Substitutions in a nanobody directed at an actinomycete Fe-S oxidoreductase

An arginine on one helix of the target, an Fe-S oxidoreductase from Actinomycetes, stood out at the modelled site, where aromatic side chains of the starting nanobody gathered around it. Nearby lay a largely nonpolar helical surface, bordered by polar loops, that received the nanobody's CDR3 loop. All structures and effects on binding described here were inferred by computation, and none was observed experimentally.

Target sequence: MRSRTARTAEERALERLEDLYAELPTLSCLGLCEKSCHQHIDASALERRRLLAKGVDLDAPTPDGACPALSRTFGAGRCSVHAIRPTICRLWGVSAAMPCEHGCVPDGGRVSDAQAMRWMLTSYDIGGHADTSPDVRALLEQCLADEHASALLSRYLRGDRSITAQLRDRILQLRVGPPHPS

Starting nanobody: EVQLVESGGGLVQPGGSLRLSCAASRFTLRDNYNYWVRQAPGKGLEWVSEIKGGDGTTKYPDSVKGRFTISRDNAKNTLYLQMNSLRPEDTAVYYCAAWQASDSFLRILSSAYRGQGTLVTVSS

This is the structural model for those sequences.
């Protein structure tokens, strides 16, 4: 509920965040994404604060390493905060890098991993992260043009951290450029 | 404006040793991932060592394991690479690199810093 008076900066950011969510492809999500909840949850500071207000701390350890919002009632796993889930969770099932194990697909088909990554940068920008600069967006596009970097970024997006050193090395190569032949 | 400045490169005979230094300004090495990478003539970048922020855990590829040691002096905000038993194939420009410690998709793109490099030549 909001008064007719001035909105706070956080209230304005939450409105922008809901506008982003409305842009995402519509998915008839069953809320049964249990295995996806065992992946790294990449969320902006704004999204994390929103979850904390509902009692979910994404950084809290759990006995099985799953997302703290994964609730098991009568044996079925469900997200206890599904209505306010962060951007990355809304992309699950939407791009090829993050397939829904229950077969959910957007009505218009899956989108590219590149588009999912651009939406992730937008979610951070809305969250007030100053380092979503034009240079970072340009670097993303440079990585997407490189098959090796693009494949590593798709794995990183879905929460695979085993390739972090390889991804960093490839990004450094793209920023430095090829060596001068001796 | 983050700066990483490497020094200590030079000409050394096979079997010799060198110690590289990387002085950081406007970036705290202790809290972040720090790397040495190298680029041999006509080749791409090769990762040669990593030291993790916080606990100081180190990692090395097999090509340098046992010969190279990465270390960090937090008080001086300086990263080191001790290179022993040098071989001609270690000839390269060596770069100090640092990445902000984060698991986030944003930070893997936004927080890479590197120095200008220092040349190491291993030759008789």
């Amino acid at each position: 509920m909001r008064s007719r008076t001035a909105r706070t900066a956080e209230e304005r950011a939450l409105e922008r965040l809901e506008d982003l969510y409305a842009e995402l492809p519509t998915l008839s999500c069953l809320g049964l994404c249990e295995k996806s909840c065992h992946q790294h949850i990449d969320a902006s500071a704004l999204e994390r604060r929103r979850l904390l207000a509902k009692g979910v701390d994404l950084d809290a350890p759990t006995p099985d390493g799953a997302c703290p919002a994964l609730s098991r009632t009568f044996g079925a796993g469900r997200c206890s905060v599904h209505a306010i889930r962060p951007t990355i969770c809304r992309l699950w099932g939407v791009s090829a890098a993050m397939p829904c194990e229950h077969g959910c697909v957007p009505d218009g088909g899956r989108v590219s991993d590149a588009q999912a990554m651009r939406w992730m940068l937008t979610s951070y920008d809305i969250g007030g992260h100053a380092d979503t600069s034009p240079d970072v967006r340009a670097l993303l596009e440079q990585c997407l043009a490189d098959e090796h970097a693009s494949a590593l970024l798709s794995r990183y997006l879905r929460g695979d951290r085993s390739i972090t050193a390889q991804l960093r090395d490839r990004i450094l190569q793209l920023r430095v450029g090829p060596p001068h032949p001796s | 404006e983050v700066q990483l400045v490497e020094s200590g490169g030079g000409l050394v005979q096979p079997g010799g040793s060198l110690r590289l230094s990387c002085a950081a300004s406007r970036f705290t090495l202790r809290d972040n991932y720090n790397y040495w990478v190298r680029q041999a003539p006509g080749k791409g970048l090769e990762w040669v060592s990593e030291i993790k922020g916080g606990d100081g855990t180190t990692k090395y590829p097999d090509s340098v394991k046992g010969r190279f040691t990465i270390s960090r002096d937090n008080a001086k905000n300086t990263l080191y690479l001790q290179m022993n038993s040098l071989r001609p194939e270690d000839t390269a420009v060596y770069y100090c690199a640092a990445w902000q410690a984060s698991d986030s998709f944003l930070r893997i793109l936004s927080s890479a810093y590197r120095g200008q490099g220092t040349l190491v030549t291993v030759s008789s």

Residues are numbered sequentially along each chain, without an antibody numbering scheme. Each step made substitutions in the best design so far, called the reference, and was compared with it. Substitutions were carried forward only when the variant became the new reference.

In step 1, W99F+S102T strengthened the modelled interaction and became the reference. In CDR3, F99 met target R168, I171 and L172 as the tryptophan had, suggesting that a smaller ring sufficed. T102, like the serine, only grazed target Y156, against which binder F105 now also rested. Neither substitution could be credited alone.

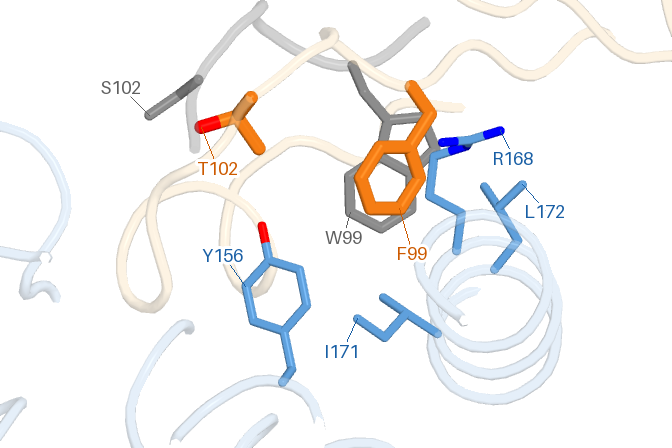
W99F+S102T beside target Y156, R168, I171 and L172, with old side chains gray, new ones orange and target residues blue. Each close-up shows one of several predicted models, with close polar atoms joined by dashes; the discussion ignores those that don't recur across predictions.

Step 2, E50T+F105Y+L106Q+I108L, was predicted to be very harmful, and the variant could not be placed reliably. Binder E50 had lacked a steady contact, but F105 had lain against target M117, M120 and L157, L106 against Y124 and H129, and I108 against Y156 and L167. Added polarity at 105 and 106 may have suited this surface poorly.

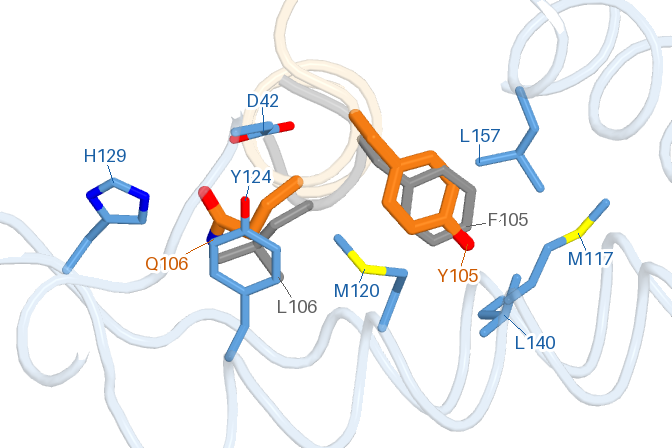
F105Y+L106Q near target M117, M120, Y124, H129 and L157.

With D103S+I108D in step 3, the nanobody was predicted to bind far more weakly, again without a dependable pose. The backbone of binder D103 had hydrogen-bonded to target H40 and R161. The likelier cost was at 108, where a carboxylate would have to shed water to sit against target Y156 and L167.

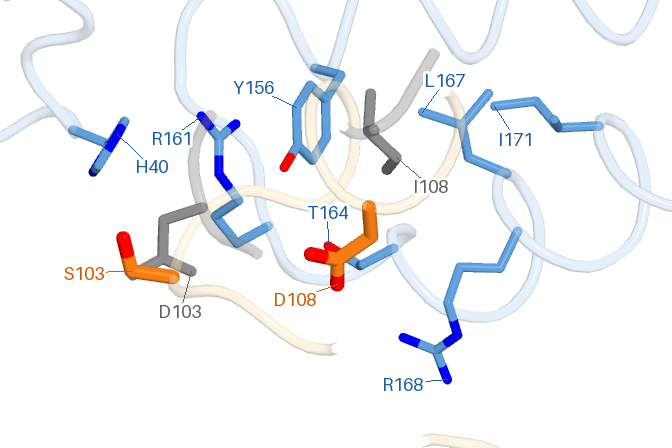
D103S+I108D laid onto the earlier pose, near target H40, Y156, R161 and L167.

Step 4 introduced S104H+L106G+I108F+L109M, and the modelled interaction became much weaker. Binder S104 had hydrogen-bonded to target D42, and L109 had nestled among target L139, L140 and L153. Removing one side chain while reshaping three others plausibly spoiled the fit of CDR3, although no trustworthy pose emerged to show how.

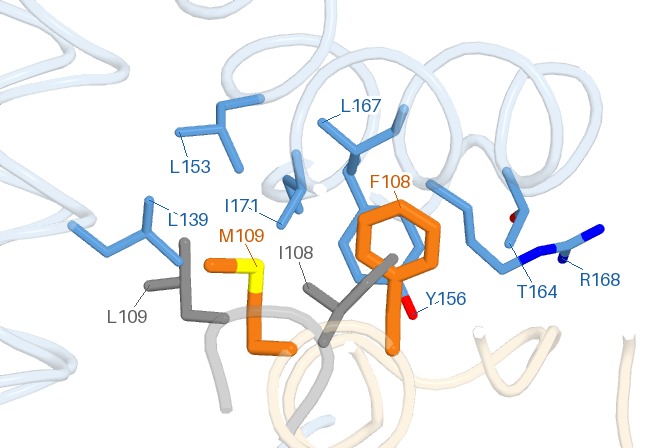
I108F+L109M laid onto the earlier pose, near target L139, L153, Y156 and L167.

In step 5, R30G+F105V+R107K+S110A was predicted to be helpful and gave the next reference. The pose shifted, and V105 left target M117 and M120 to lie against Y156 and L167, keeping its backbone hydrogen bond to D42. K107 reached target Y124, whereas the arginine had no steady partner. A110 exchanged contact with target D131 for Y124, T132 and a backbone-to-backbone hydrogen bond with S133. Position 30 stayed unengaged, while binder R26 gained a salt bridge to target D131. Smaller side chains may have let CDR3 settle differently, but their contributions were not separated here.

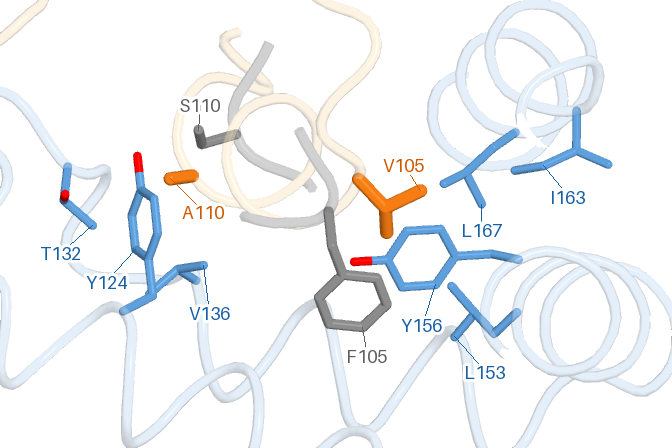
F105V+S110A near target Y124, T132, Y156 and L167.

F99Y, in step 6, greatly weakened the modelled interaction. The ring still met target R168, I171 and L172 and added a hydrogen bond to the L172 backbone, while binder R26 lost its salt bridge. Burying a hydroxyl may have cost more than the new bond returned.

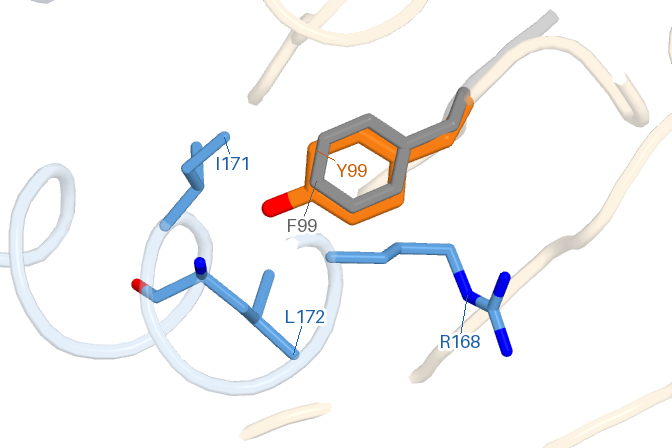
F99Y beside target R168, I171 and L172.

The L109V variant of step 7 was predicted to bind much more weakly. Valine kept the contact with target L139 and added L140, but the pose moved, separating binder Y33 from target R168 and binder Y35 from target L172. The shorter, branched side chain perhaps reached this patch only at the expense of the fit elsewhere.

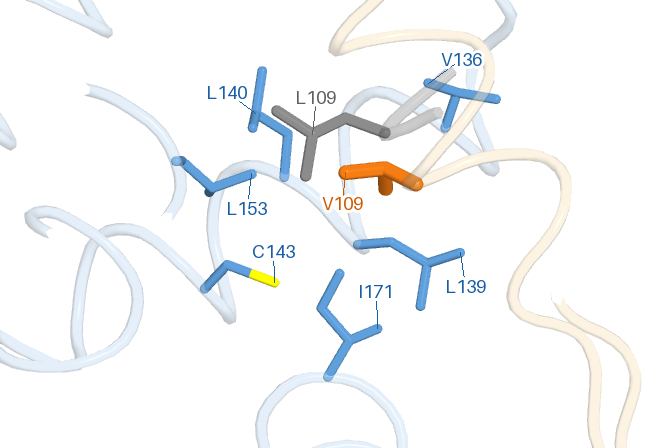
L109V among target V136, L139, L140 and L153.

Step 8, Y33F+S104R+V105K+K107Q, was predicted to be strongly harmful. In a shifted pose, F33 stayed on target R168 and Q107 moved from target Y124 to H129. R104 lost the serine's hydrogen bond to target D42 and approached R48, while K105 came close to target R161. Repulsion between these positive charges may have outweighed the new hydrogen bonds.

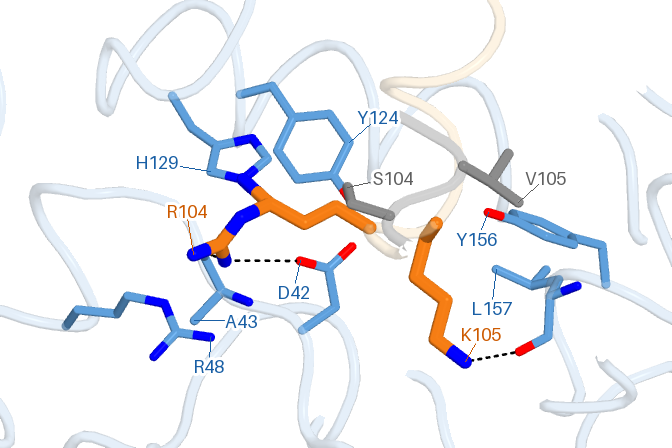
S104R+V105K near target D42, R48, H129 and L157.

The modelled interaction also became far weaker with D103R+V105F+I108L+A110S in step 9. The R103 backbone bonded to target Y156 and R161, F105 reached target M117 and L153, and L108 moved onto target Y156, L167 and I171. S110, however, lost the alanine's packing and its backbone bond to target S133. The gains on the helices apparently did not compensate.

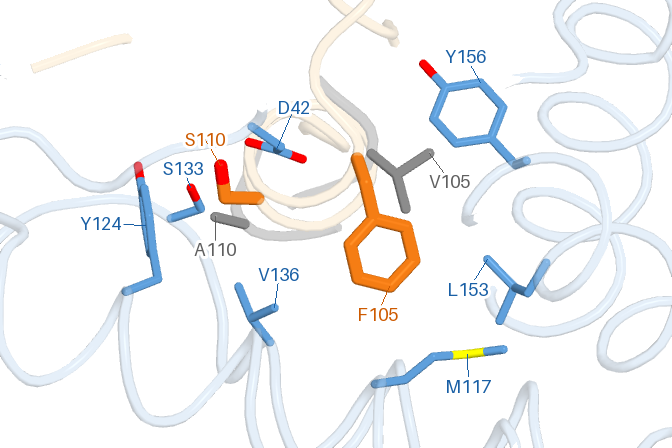
V105F+A110S near target M117, Y124, S133, L153 and Y156.

In step 10, T57S+D103T led to much weaker predicted binding. Position 57 had no steady contact before or after. D103 had only brushed the target, whereas the T103 backbone bonded to target Y156 and R161. The pose shifted and binder V105 left target L167, but the contacts did not clearly explain so large a loss.

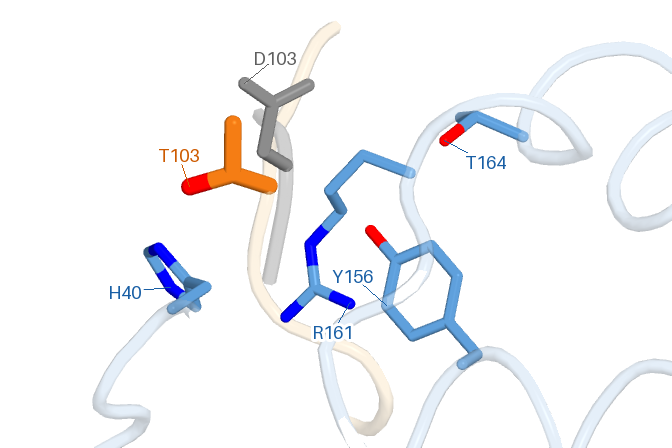
D103T near target H40, Y156, R161 and T164.

T102Y, in step 11, was predicted to be very harmful and left the pose uncertain. The threonine had only skimmed target T164 and R168, so the bulky ring may have lacked room or altered the shape of CDR3.

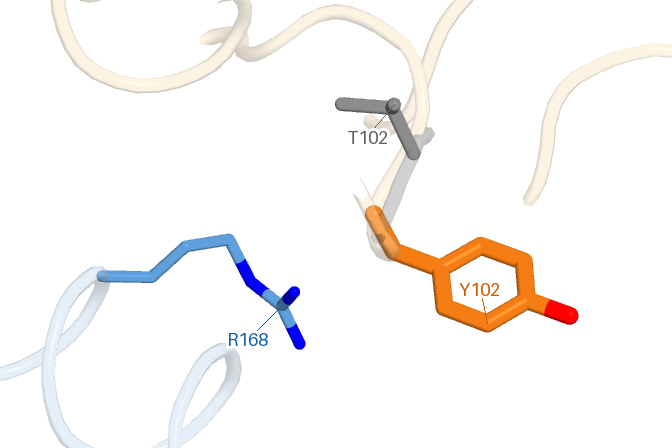
T102Y beside target R168.

With Y113R in step 12, the nanobody was predicted to bind more tightly, and it became the reference. Like the tyrosine, the arginine hydrogen-bonded to the backbone of target D131 and lay against S133. A positive charge near that aspartate may have helped, although no salt bridge to R113 appeared. The gain came despite losing the bonds from binder R26 to target D131 and from binder V105 to target D42, suggesting that neither was essential.

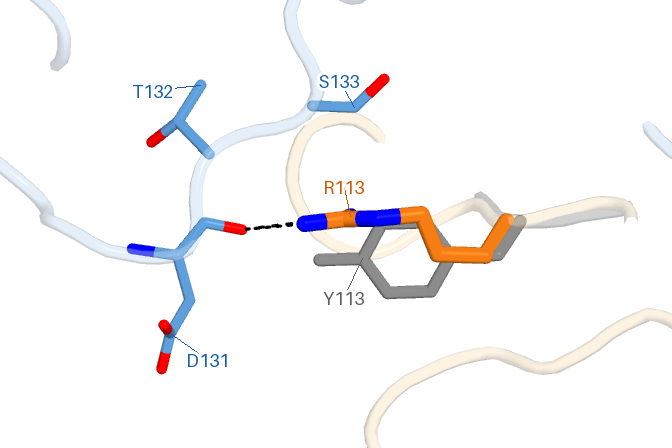
Y113R beside target D131, T132 and S133.

Step 13, Y35E, made the modelled interaction far weaker. The CDR1 tyrosine had covered target L172, which glutamate scarcely reached, and binder V37 lost the same leucine. A charged group was presumably a poor replacement for a ring on this nonpolar spot.

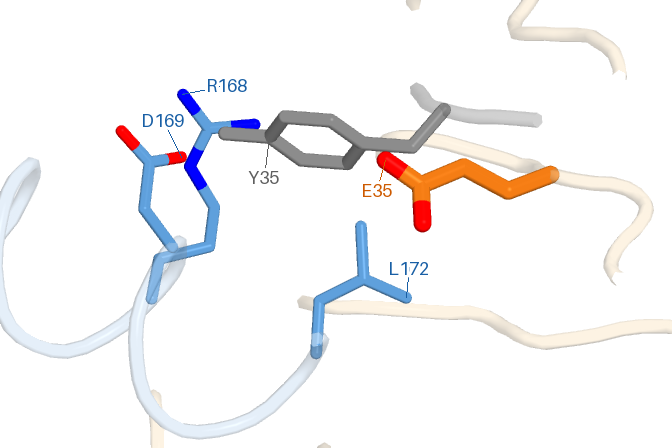
Y35E near target R168, D169 and L172.

V105F, made alone in step 14, was predicted to be highly harmful. Phenylalanine kept target Y156 and L167 and added M117, L140 and L153, while binder K107 came near the like-charged target R48. Repulsion or loop strain may have been responsible. In this background the predictions preferred valine, despite its more limited contact.

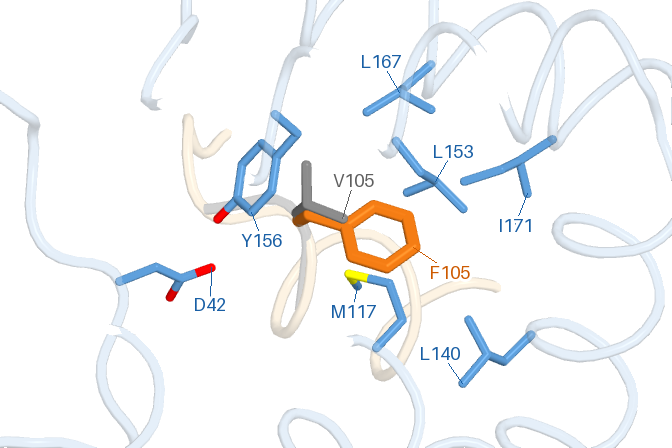
V105F among target M117, L140, L153, Y156 and L167.

In step 15, Y33W+F99T weakened the modelled interaction. W33 still rested on target R168 but lacked the tyrosine's hydrogen bond, and T99 kept target R168 and L172 but no longer reached I171. Either loss could have contributed.

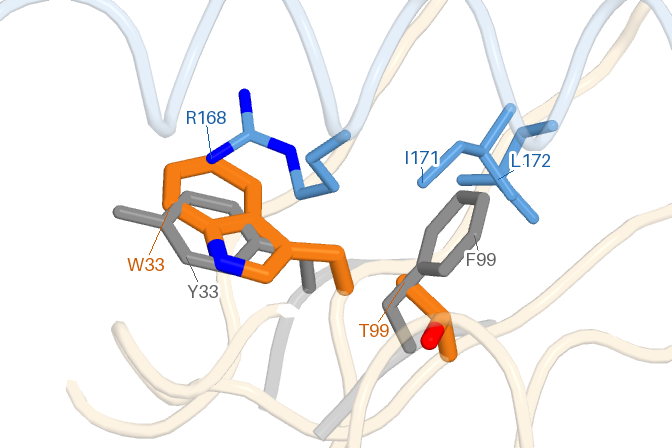
Y33W+F99T beside target R168, I171 and L172.

Step 16, E50K+D103Q+I108Y+A110T, gave a variant predicted to bind far more weakly, with no reliable placement. K50 might have relieved the repulsion between binder E50 and target D169, and D103 had made little contact. However, I108 had fitted against target T164 and R168, and A110 against Y124 and T132, where larger side chains may have caused crowding.

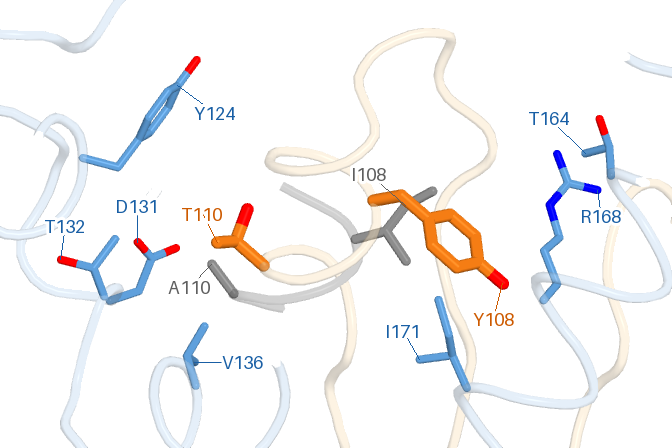
I108Y+A110T near target Y124, T132, T164 and R168.

The best design was therefore that of step 12, carrying R30G+W99F+S102T+F105V+R107K+S110A+Y113R. It was predicted to bind far more tightly than the starting nanobody, with a confidently modelled interface.

Final nanobody: EVQLVESGGGLVQPGGSLRLSCAASRFTLGDNYNYWVRQAPGKGLEWVSEIKGGDGTTKYPDSVKGRFTISRDNAKNTLYLQMNSLRPEDTAVYYCAAFQATDSVLKILASARRGQGTLVTVSS

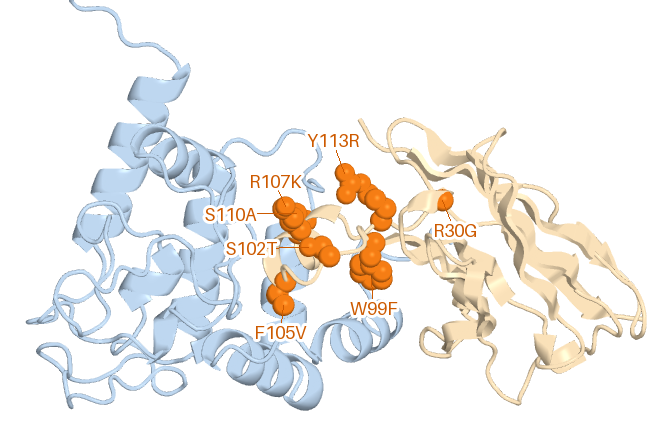
The final complex, with the target pale blue, the binder pale orange and side chains that differ from the start as orange spheres.

Overall, the predictions favored aromatic cover for the target helix bearing R168, I171 and L172, supplied by a hydrogen-bonding tyrosine at binder position 33, tyrosine at 35 and phenylalanine at 99. In CDR3 they favored aliphatic side chains of particular sizes, with V105 on target Y156 and L167, L106 on M120 and Y124, I108 on T164 and R168, and L109 on L139. At the polar loops, the preferred design used hydrogen bonds from binder S104 to target D42, from the backbone of a small A110 to S133, and from R113 to the D131 backbone.

Single substitutions argued against glutamate at binder position 35, tyrosine at 99 or 102, phenylalanine at 105 and valine at 109. Combined substitutions suggested, less directly, avoiding positive charge at 104 and 105 and charge or aromatic bulk at 108. The predictions thus favored a compact, closely fitting CDR3 over one that merely added contacts.